Scientist: The target is a bacterial DNA binding domain protein of the excisionase family: MPDNQRLNQEYDILSKKEVAAYLRLDEHTAYRMARKGEIPAYKVAGQWRFKKMMIEEWLEQNLKYEKQGGQ

The starting nanobody, numbered sequentially like the target, is: EVQLVESGGGLVQAGGSLRLFCAASGFTVSDYHIAWLRQAPGKRREWVALITILGSTRYADSVKDRFTISRDNAKNTVSLQMNSLKPEDTAIYFCARVRGVRYDLWGQGTQVTVSS

Folding the sequences together gives this model.
Amino acid sequence: MPDNQRLNQEYDILSKKEVAAYLRLDEHTAYRMARKGEIPAYKVAGQWRFKKMMIEEWLEQNLKYEKQGGQ
Amino acid sequence: EVQLVESGGGLVQAGGSLRLFCAASGFTVSDYHIAWLRQAPGKRREWVALITILGSTRYADSVKDRFTISRDNAKNTVSLQMNSLKPEDTAIYFCARVRGVRYDLWGQGTQVTVSS
């Protein structure tokens, strides 16, 4: 199917598992970052939720600097 | 072995256009966010554009509305269409793969020179 089905999902809320896949991180790392407030996230009924648009803006801001010395 | 290889750079007059290509081998380009960055002589490398796994695109303010990043999954490439080029766009252009919020793989770069 065309990628246009994904347009409605651009406003979607992602789970922890989906955010980990989106960032190419393992789920434990994504969970730790959410708990520490390092990823824009909120908790609903015990489940971490992530607004896709906020994740994309957050990613852009972090990538504007070329980071040095990271592994 | 994983690698990124840029191509398509060259000399172009101000106001002209150029298309850069970033070819991925050893991994599927649509499985990662891919960025273009550039480094002008004597300056730090700066972010230019980003295409996400889901196809969303983002641009630095200095290139917005002039540059377009796109992905060709069949050829496993990402490209950067650069229009209305200015002398200040002169730089070595790099593509890079993103993991988390860091670049974990870089190409060797391709030179773009815009003459006035």
């Amino acid at each position: 199917m065309p990628d246009n089905q994904r347009l409605n999902q651009e406003y979607d809320i992602l789970s922890k598992k989906e955010v980990a896949a989106y960032l190419r991180l393992d789920e434990h790392t994504a969970y730790r970052m959410a708990r520490k407030g390092e990823i824009p996230a909120y908790k609903v009924a015990g489940q971490w939720r992530f607004k896709k648009m906020m994740i994309e803006e957050w990613l852009e801001q972090n990538l504007k600097y070329e980071k040095q010395g990271g592994q | 072995e994983v690698q990124l290889v840029e191509s398509g750079g060259g000399l172009v007059q101000a106001g002209g256009s150029l298309r850069l290509f970033c070819a991925a081998s050893g991994f599927t380009v649509s499985d990662y966010h891919i960025a273009w960055l550039r480094q002008a002589p004597g300056k730090r490398r700066e972010w230019v554009a980003l295409i996400t796994i889901l196809g969303s695109t983002r641009y630095a303010d200095s290139v917005k509305d002039r540059f377009t990043i796109s992905r060709d999954n069949a050829k496993n490439t990402v490209s950067l269409q650069m229009n209305s080029l200015k002398p200040e766009d002169t730089a070595i252009y790099f593509c890079a793969r993103v993991r988390g919020v860091r670049y974990d793989l870089w190409g060797q770069g391709t030179q773009v020179t815009v003459s006035s």

Colleague: All structures and binding effects here come from computer modelling rather than measurement.

Scientist: What does p.Arg99Glu + p.Arg102Asn do to the nanobody?

Colleague: It is predicted to be harmless, with no real gain, so the starting design stays. In CDR3, Glu99 replaces a like-charge encounter with the target's Arg24 by a salt bridge, and Asn102 rests against the target's Glu66. The binder's Tyr32 gains a hydrogen bond to Arg24, but its Ile53 loses touch with that residue, perhaps offsetting the benefit.

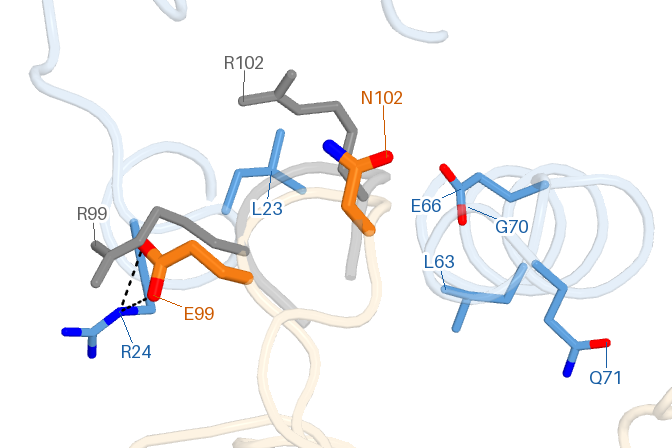
The p.Arg99Glu + p.Arg102Asn changes near target Arg24 and Glu66, with old side chains gray, new ones orange and target residues blue. Only one of the repeated predictions is pictured each time, with dashes for its possible hydrogen bonds; the text follows the consensus of the predictions, so the two can differ.

Scientist: What about p.Tyr32Trp + p.Arg58Lys?

Colleague: Predicted binding is stronger, making this the best design so far. In CDR1, Trp32 lies against the target's Arg24 as tyrosine did, and its broader ring may suit the flat, charged end of arginine. The binder's Arg99 now hydrogen-bonds to Arg24's backbone. In CDR2, Lys58 touches the target's Glu60 but gives up arginine's salt bridge and wider reach. This variant alone cannot say which change matters.

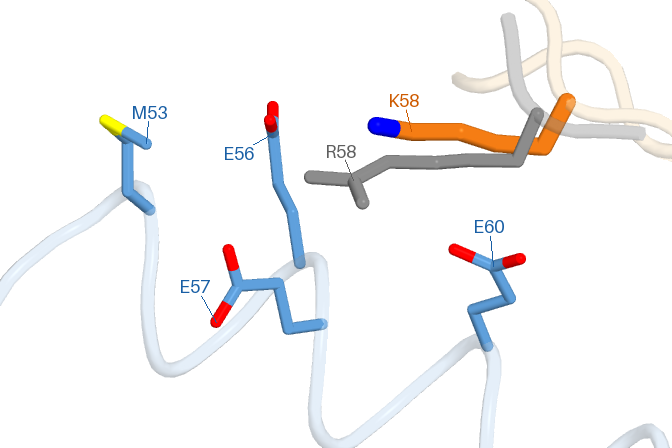
The p.Arg58Lys change near target Glu56, Glu57 and Glu60.

Scientist: And p.Leu54Ser, in CDR2?

Colleague: That is predicted to boost binding, and it is carried forward. Leucine packed against the target's Tyr22 and Lys52, whereas serine hydrogen-bonds to its Tyr22 and Glu56. The binder's Thr52 also gains a hydrogen bond to Glu56. This polar patch seems to prefer a small hydroxyl group to a greasy side chain.

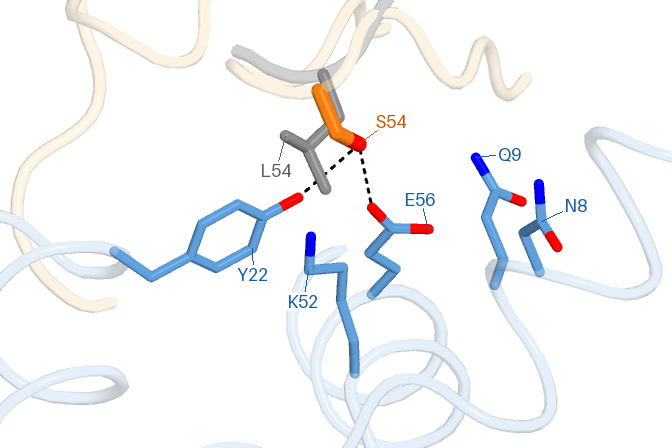
The p.Leu54Ser change near target Tyr22, Lys52 and Glu56.

Scientist: How does p.Gly100Ser fare?

Colleague: It is expected to hurt, so Gly100 stays. Serine preserves this CDR3 position's backbone hydrogen bond to the target's Leu23 and adds contact with its Leu25. However, the binder's Arg99 loses its bond to the target's Arg24 backbone. Even a small side chain may nudge the loop out of place.

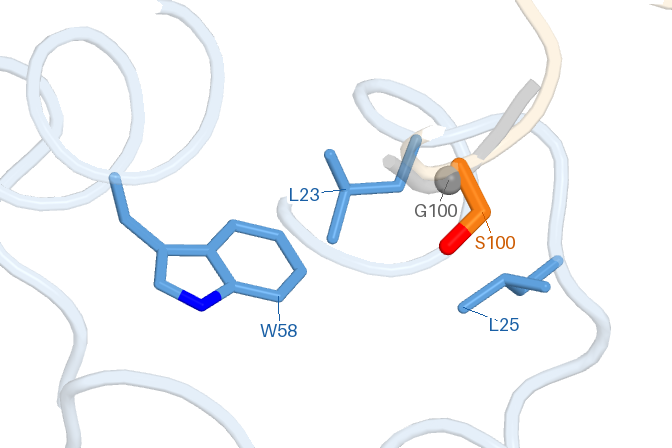
The p.Gly100Ser change near target Leu23, Leu25 and Trp58.

Scientist: What happens with p.Trp32Tyr + p.Arg102Val?

Colleague: Predicted binding is weaker, and neither change is kept. Tyr32 still meets the target's Arg24, though with a smaller ring. Arg102 had been lying against the target's Glu66, while valine only grazes its Leu63. Either difference could be responsible.

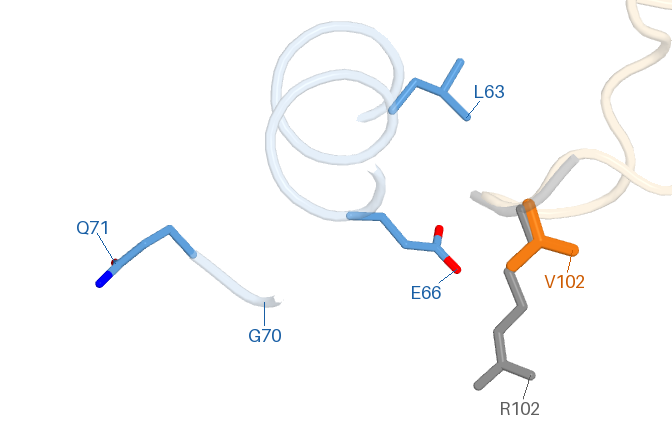
The p.Arg102Val change near target Leu63 and Glu66.

Scientist: And p.Ser54Ile + p.Val98Asp?

Colleague: The pair is predicted to destabilize the complex severely and is dropped. No reliable binding arrangement emerges, so the new contacts are unknown. Isoleucine cannot make serine's hydrogen bonds to the target's Tyr22 and Glu56, and aspartate puts a charge where valine met the target's hydrophobic Leu63. Both are plausible causes.

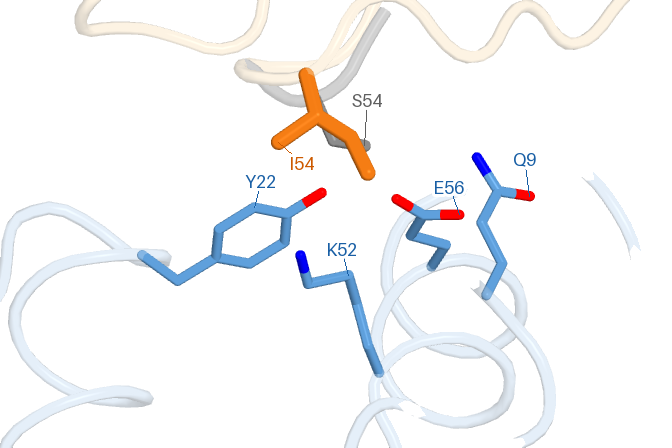
The p.Ser54Ile change near target Tyr22, Lys52 and Glu56, with the variant laid onto the earlier design's pose.

Scientist: What comes of p.Arg99Gly + p.Val101Thr, both in CDR3?

Colleague: That is predicted to be very harmful, so both are discarded. Gly99 hardly reaches the target's Arg24, losing arginine's packing and hydrogen bond. Thr101 keeps valine's contact with the target's Trp58 but not with its Asn62. The loop probably suffers from lost surface, added flexibility or a more polar group beside that aromatic ring.

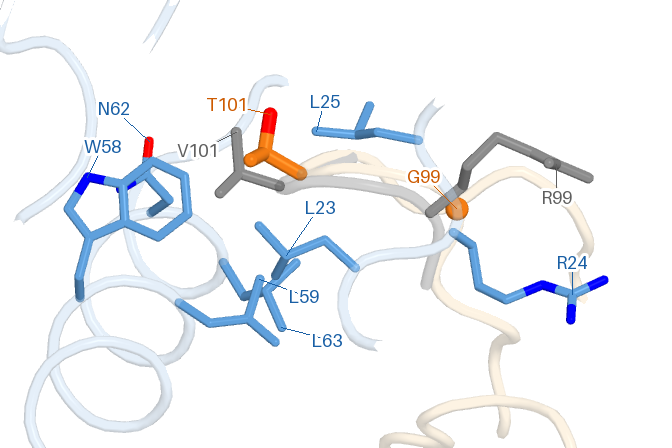
The p.Arg99Gly + p.Val101Thr changes near target Arg24, Trp58 and Asn62.

Scientist: How about p.Ser54Thr + p.Arg99Asp?

Colleague: Predicted binding is much weaker, and the best design so far stands. Thr54 packs against the target's Tyr22 and bonds to its Lys52, but serine's hydrogen bonds are gone, as is the one from the binder's Thr52 to Glu56. Asp99 only brushes the target's Arg24 despite their opposite charges. Since the longer glutamate was tolerated earlier, reach may matter more than charge at 99.

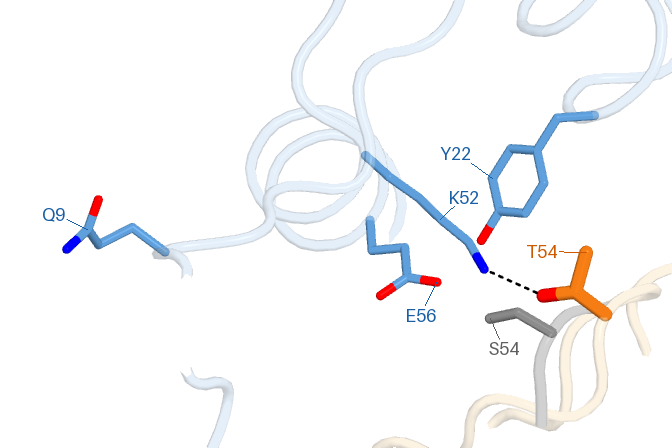
The p.Ser54Thr change near target Tyr22, Lys52 and Glu56.

Scientist: What does p.Ser56Asn + p.Val101Pro do?

Colleague: It is predicted to stabilize the complex and becomes the best design so far. In CDR2, Asn56 keeps serine's hydrogen bond to the target's Glu56 and adds packing, while the binder's Ser54 switches from Glu56 to the target's Lys52. Pro101 retains valine's contacts with the target's Trp58 and Asn62 and also reaches Met33. Its ring may both fill that largely hydrophobic site and stiffen CDR3, though the two changes' contributions cannot be separated.

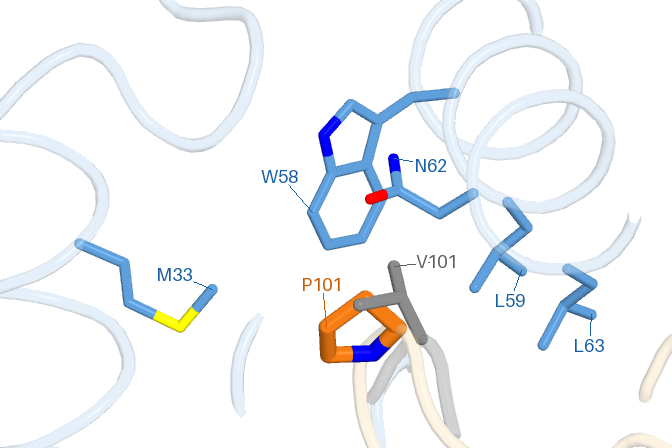
The p.Val101Pro change near target Met33, Trp58 and Asn62.

Scientist: And p.Trp32Tyr + p.Lys58Leu?

Colleague: That is predicted to diminish binding and is set aside. Lys58 has a salt bridge to the target's Glu60 in the best design so far, whereas uncharged leucine only touches its Glu56. The binder's Thr52 and Ser54 lose hydrogen bonds too. Tyr32 still contacts the target's Arg24, but this reversal has again accompanied a setback, hinting that tryptophan is preferable.

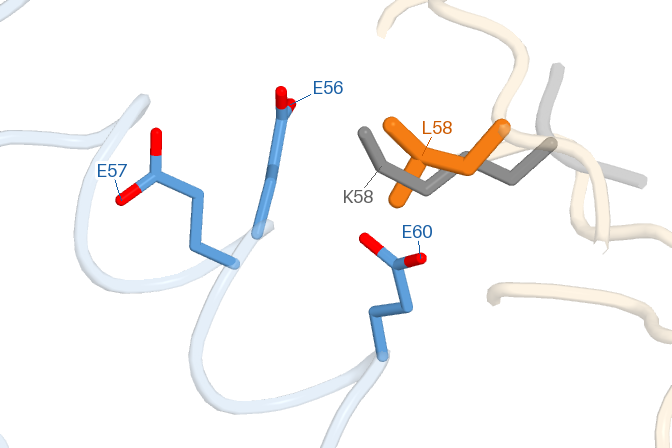
The p.Lys58Leu change near target Glu56, Glu57 and Glu60.

Scientist: What about p.Lys58Arg + p.Arg102Tyr?

Colleague: Predicted binding is about the same, so neither is adopted. Arg58 keeps the salt bridge to the target's Glu60 and also touches its Glu57, suggesting either positive residue suits this acidic helix face. Tyr102 trades a faint contact with the target's Leu63 for packing on its Lys67 and Gly69, and the binder's Arg45 pairs with the target's Glu66, without evident benefit.

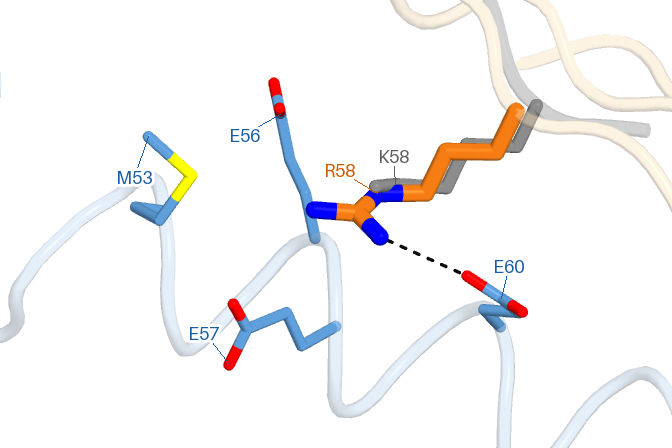
The p.Lys58Arg change near target Glu56, Glu57 and Glu60.

Scientist: How does p.Thr52Lys + p.Tyr103Trp turn out?

Colleague: It is expected to hurt badly and is not kept. The binder's new lysine forms salt bridges with the target's Glu56 and Glu60, replacing threonine's hydrogen bond, but the binder's Ile53 and Ser54 lose their hold on the target's Tyr22. In CDR3, Trp103 touches the target's Leu63 and Gln68 but lacks tyrosine's hydrogen bond to the Leu63 backbone. The added bulk may disturb the fit more than the charge pairs can repay.

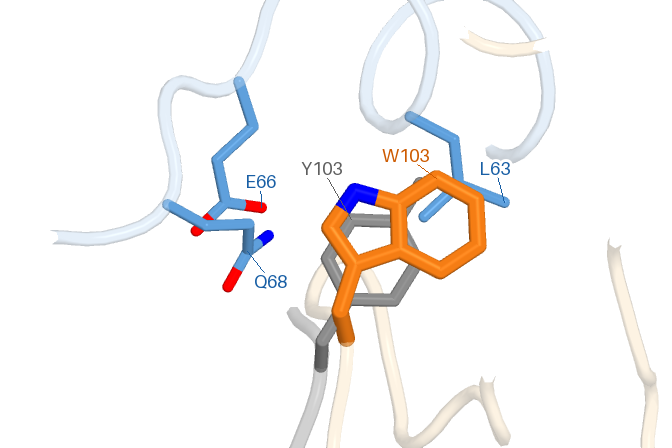
The p.Tyr103Trp change near target Leu63, Glu66 and Gln68.

Scientist: And p.Thr28Ser, in CDR1?

Colleague: It is predicted to be harmless but no improvement, so Thr28 remains. Neither side chain makes lasting contact with the target, which probably explains the indifference.

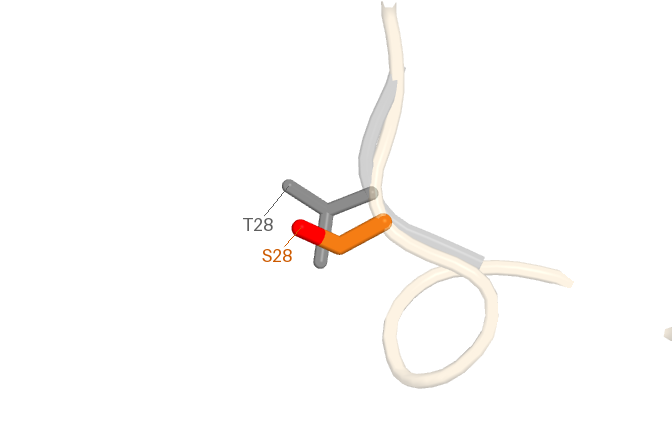
The p.Thr28Ser change, with no target residue close enough to draw.

Scientist: What follows from p.Thr52Ser + p.Tyr59Leu?

Colleague: This variant is predicted to be harmful and is left behind. Serine retains a hydroxyl, yet loses threonine's hydrogen bond and packing with the target's Glu56. The binder's Ser54, Asn56 and Lys58 shed contacts as well, so threonine's methyl group may help organize CDR2. Tyr59 only skimmed the target's Glu60, and leucine makes no lasting contact, though it could affect the loop indirectly.

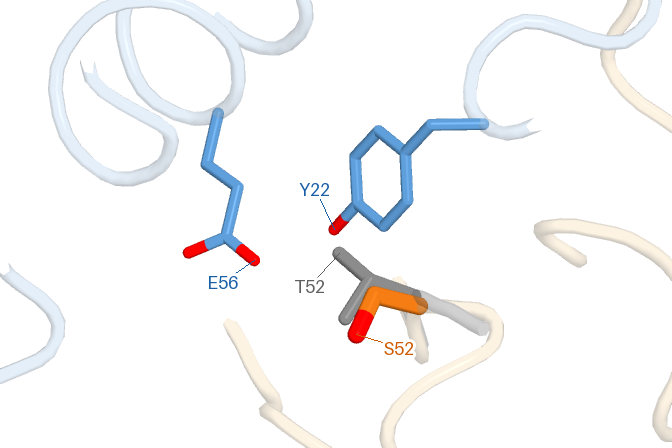
The p.Thr52Ser change near target Tyr22 and Glu56.

Scientist: And p.Leu50Ile + p.Asn56Ile?

Colleague: Together they are predicted to diminish binding sharply, so both are dropped. Ile50 scarcely meets the target's Leu63, where leucine fitted against it. Ile56 cannot replace asparagine's hydrogen bond to the target's Glu56, and the binder's Thr52 loses that partner too. Altered branching at 50 and lost polarity at 56 could each contribute.

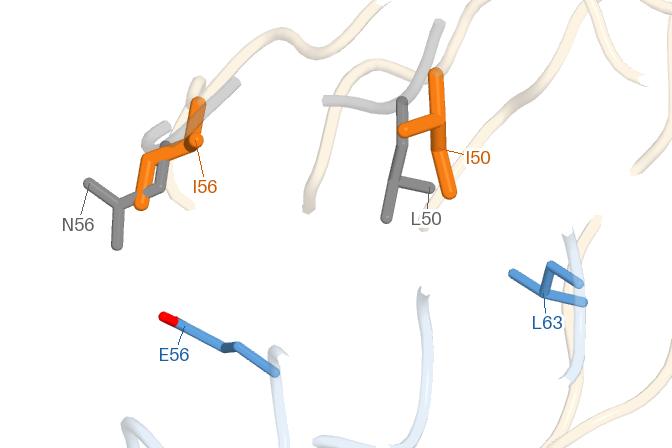
The p.Leu50Ile + p.Asn56Ile changes near target Glu56 and Leu63.

Scientist: What does p.Gly100Phe do?

Colleague: It is predicted to destabilize the complex greatly, so glycine stays. The modelling finds no trustworthy placement for this variant. Given the result with serine, the backbone's close approach to the target's Leu23 probably leaves little room for a side chain.

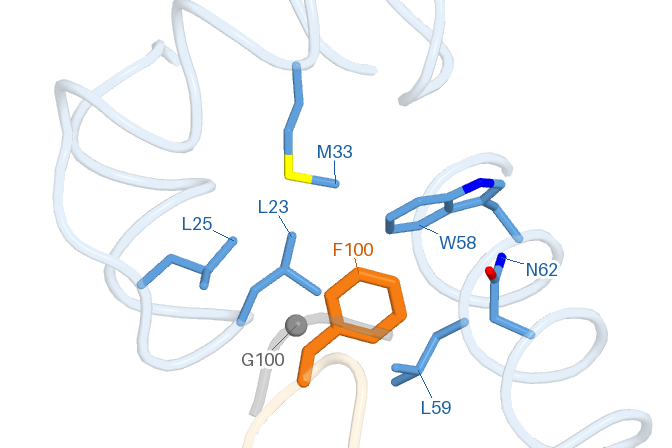
The p.Gly100Phe change near target Leu23, Leu25 and Trp58.

Scientist: And p.Arg102Tyr by itself?

Colleague: Predicted binding is essentially unchanged, and Arg102 is retained. Tyrosine rests on the target's Gly69 instead of grazing its Leu63, while the binder's Arg45 and Trp106 pick up the target's Glu66. Contacts with this tail seem to add little. The result also suggests that p.Lys58Arg was neutral, pointing indirectly to Trp32 as the useful half of p.Tyr32Trp + p.Arg58Lys.

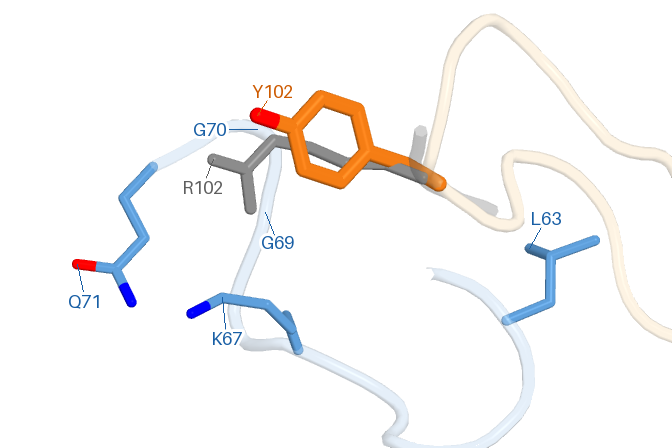
The p.Arg102Tyr change near target Leu63, Lys67 and Gly69.

Scientist: Which design is best overall?

Colleague: The one carrying p.Tyr32Trp + p.Leu54Ser + p.Ser56Asn + p.Arg58Lys + p.Val101Pro. Its predicted binding is far stronger than at the start, and its interface is modelled with confidence: EVQLVESGGGLVQAGGSLRLFCAASGFTVSDWHIAWLRQAPGKRREWVALITISGNTKYADSVKDRFTISRDNAKNTVSLQMNSLKPEDTAIYFCARVRGPRYDLWGQGTQVTVSS

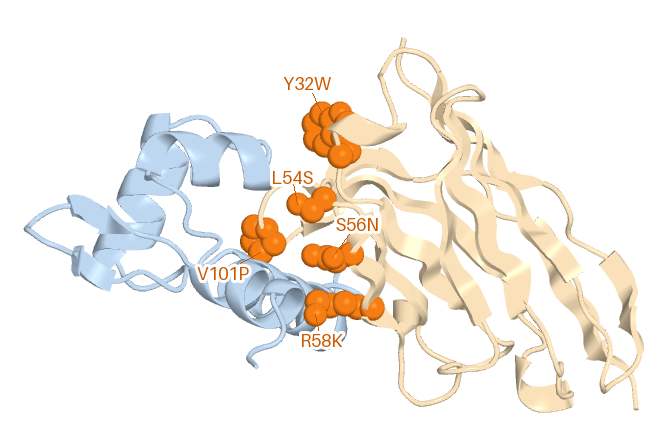
The whole final complex, with the target pale blue, the binder pale orange and side chains that differ from the start as orange spheres.

Scientist: So what does this target want from a binder?

Colleague: The predictions favor compact polar residues facing the target's Tyr22, Lys52 and Glu56, supplied by the binder's Thr52, Ser54 and Asn56, with lysine or arginine at 58 opposite the target's Glu60. Around the target's Arg24, they favor tryptophan at 32 and a long side chain at 99, followed by Gly100 bonding to the target's Leu23 backbone.

The target's hydrophobic surface is matched by the binder's Pro101 against Met33 and Trp58, and by its Leu50, Val98 and Tyr103 against Leu63. The binder's His33, Trp47 and Ile53 also line the interface, though they were never varied.

The predictions argue against adding a side chain at 100 and, less directly because those changes came in pairs, against greasy residues at 54, 56 or 58, replacing Thr52, shortening 99 or putting a charge at 98. Extra contacts with the target's tail, or new salt bridges gained at the expense of neighboring contacts, bring no predicted benefit.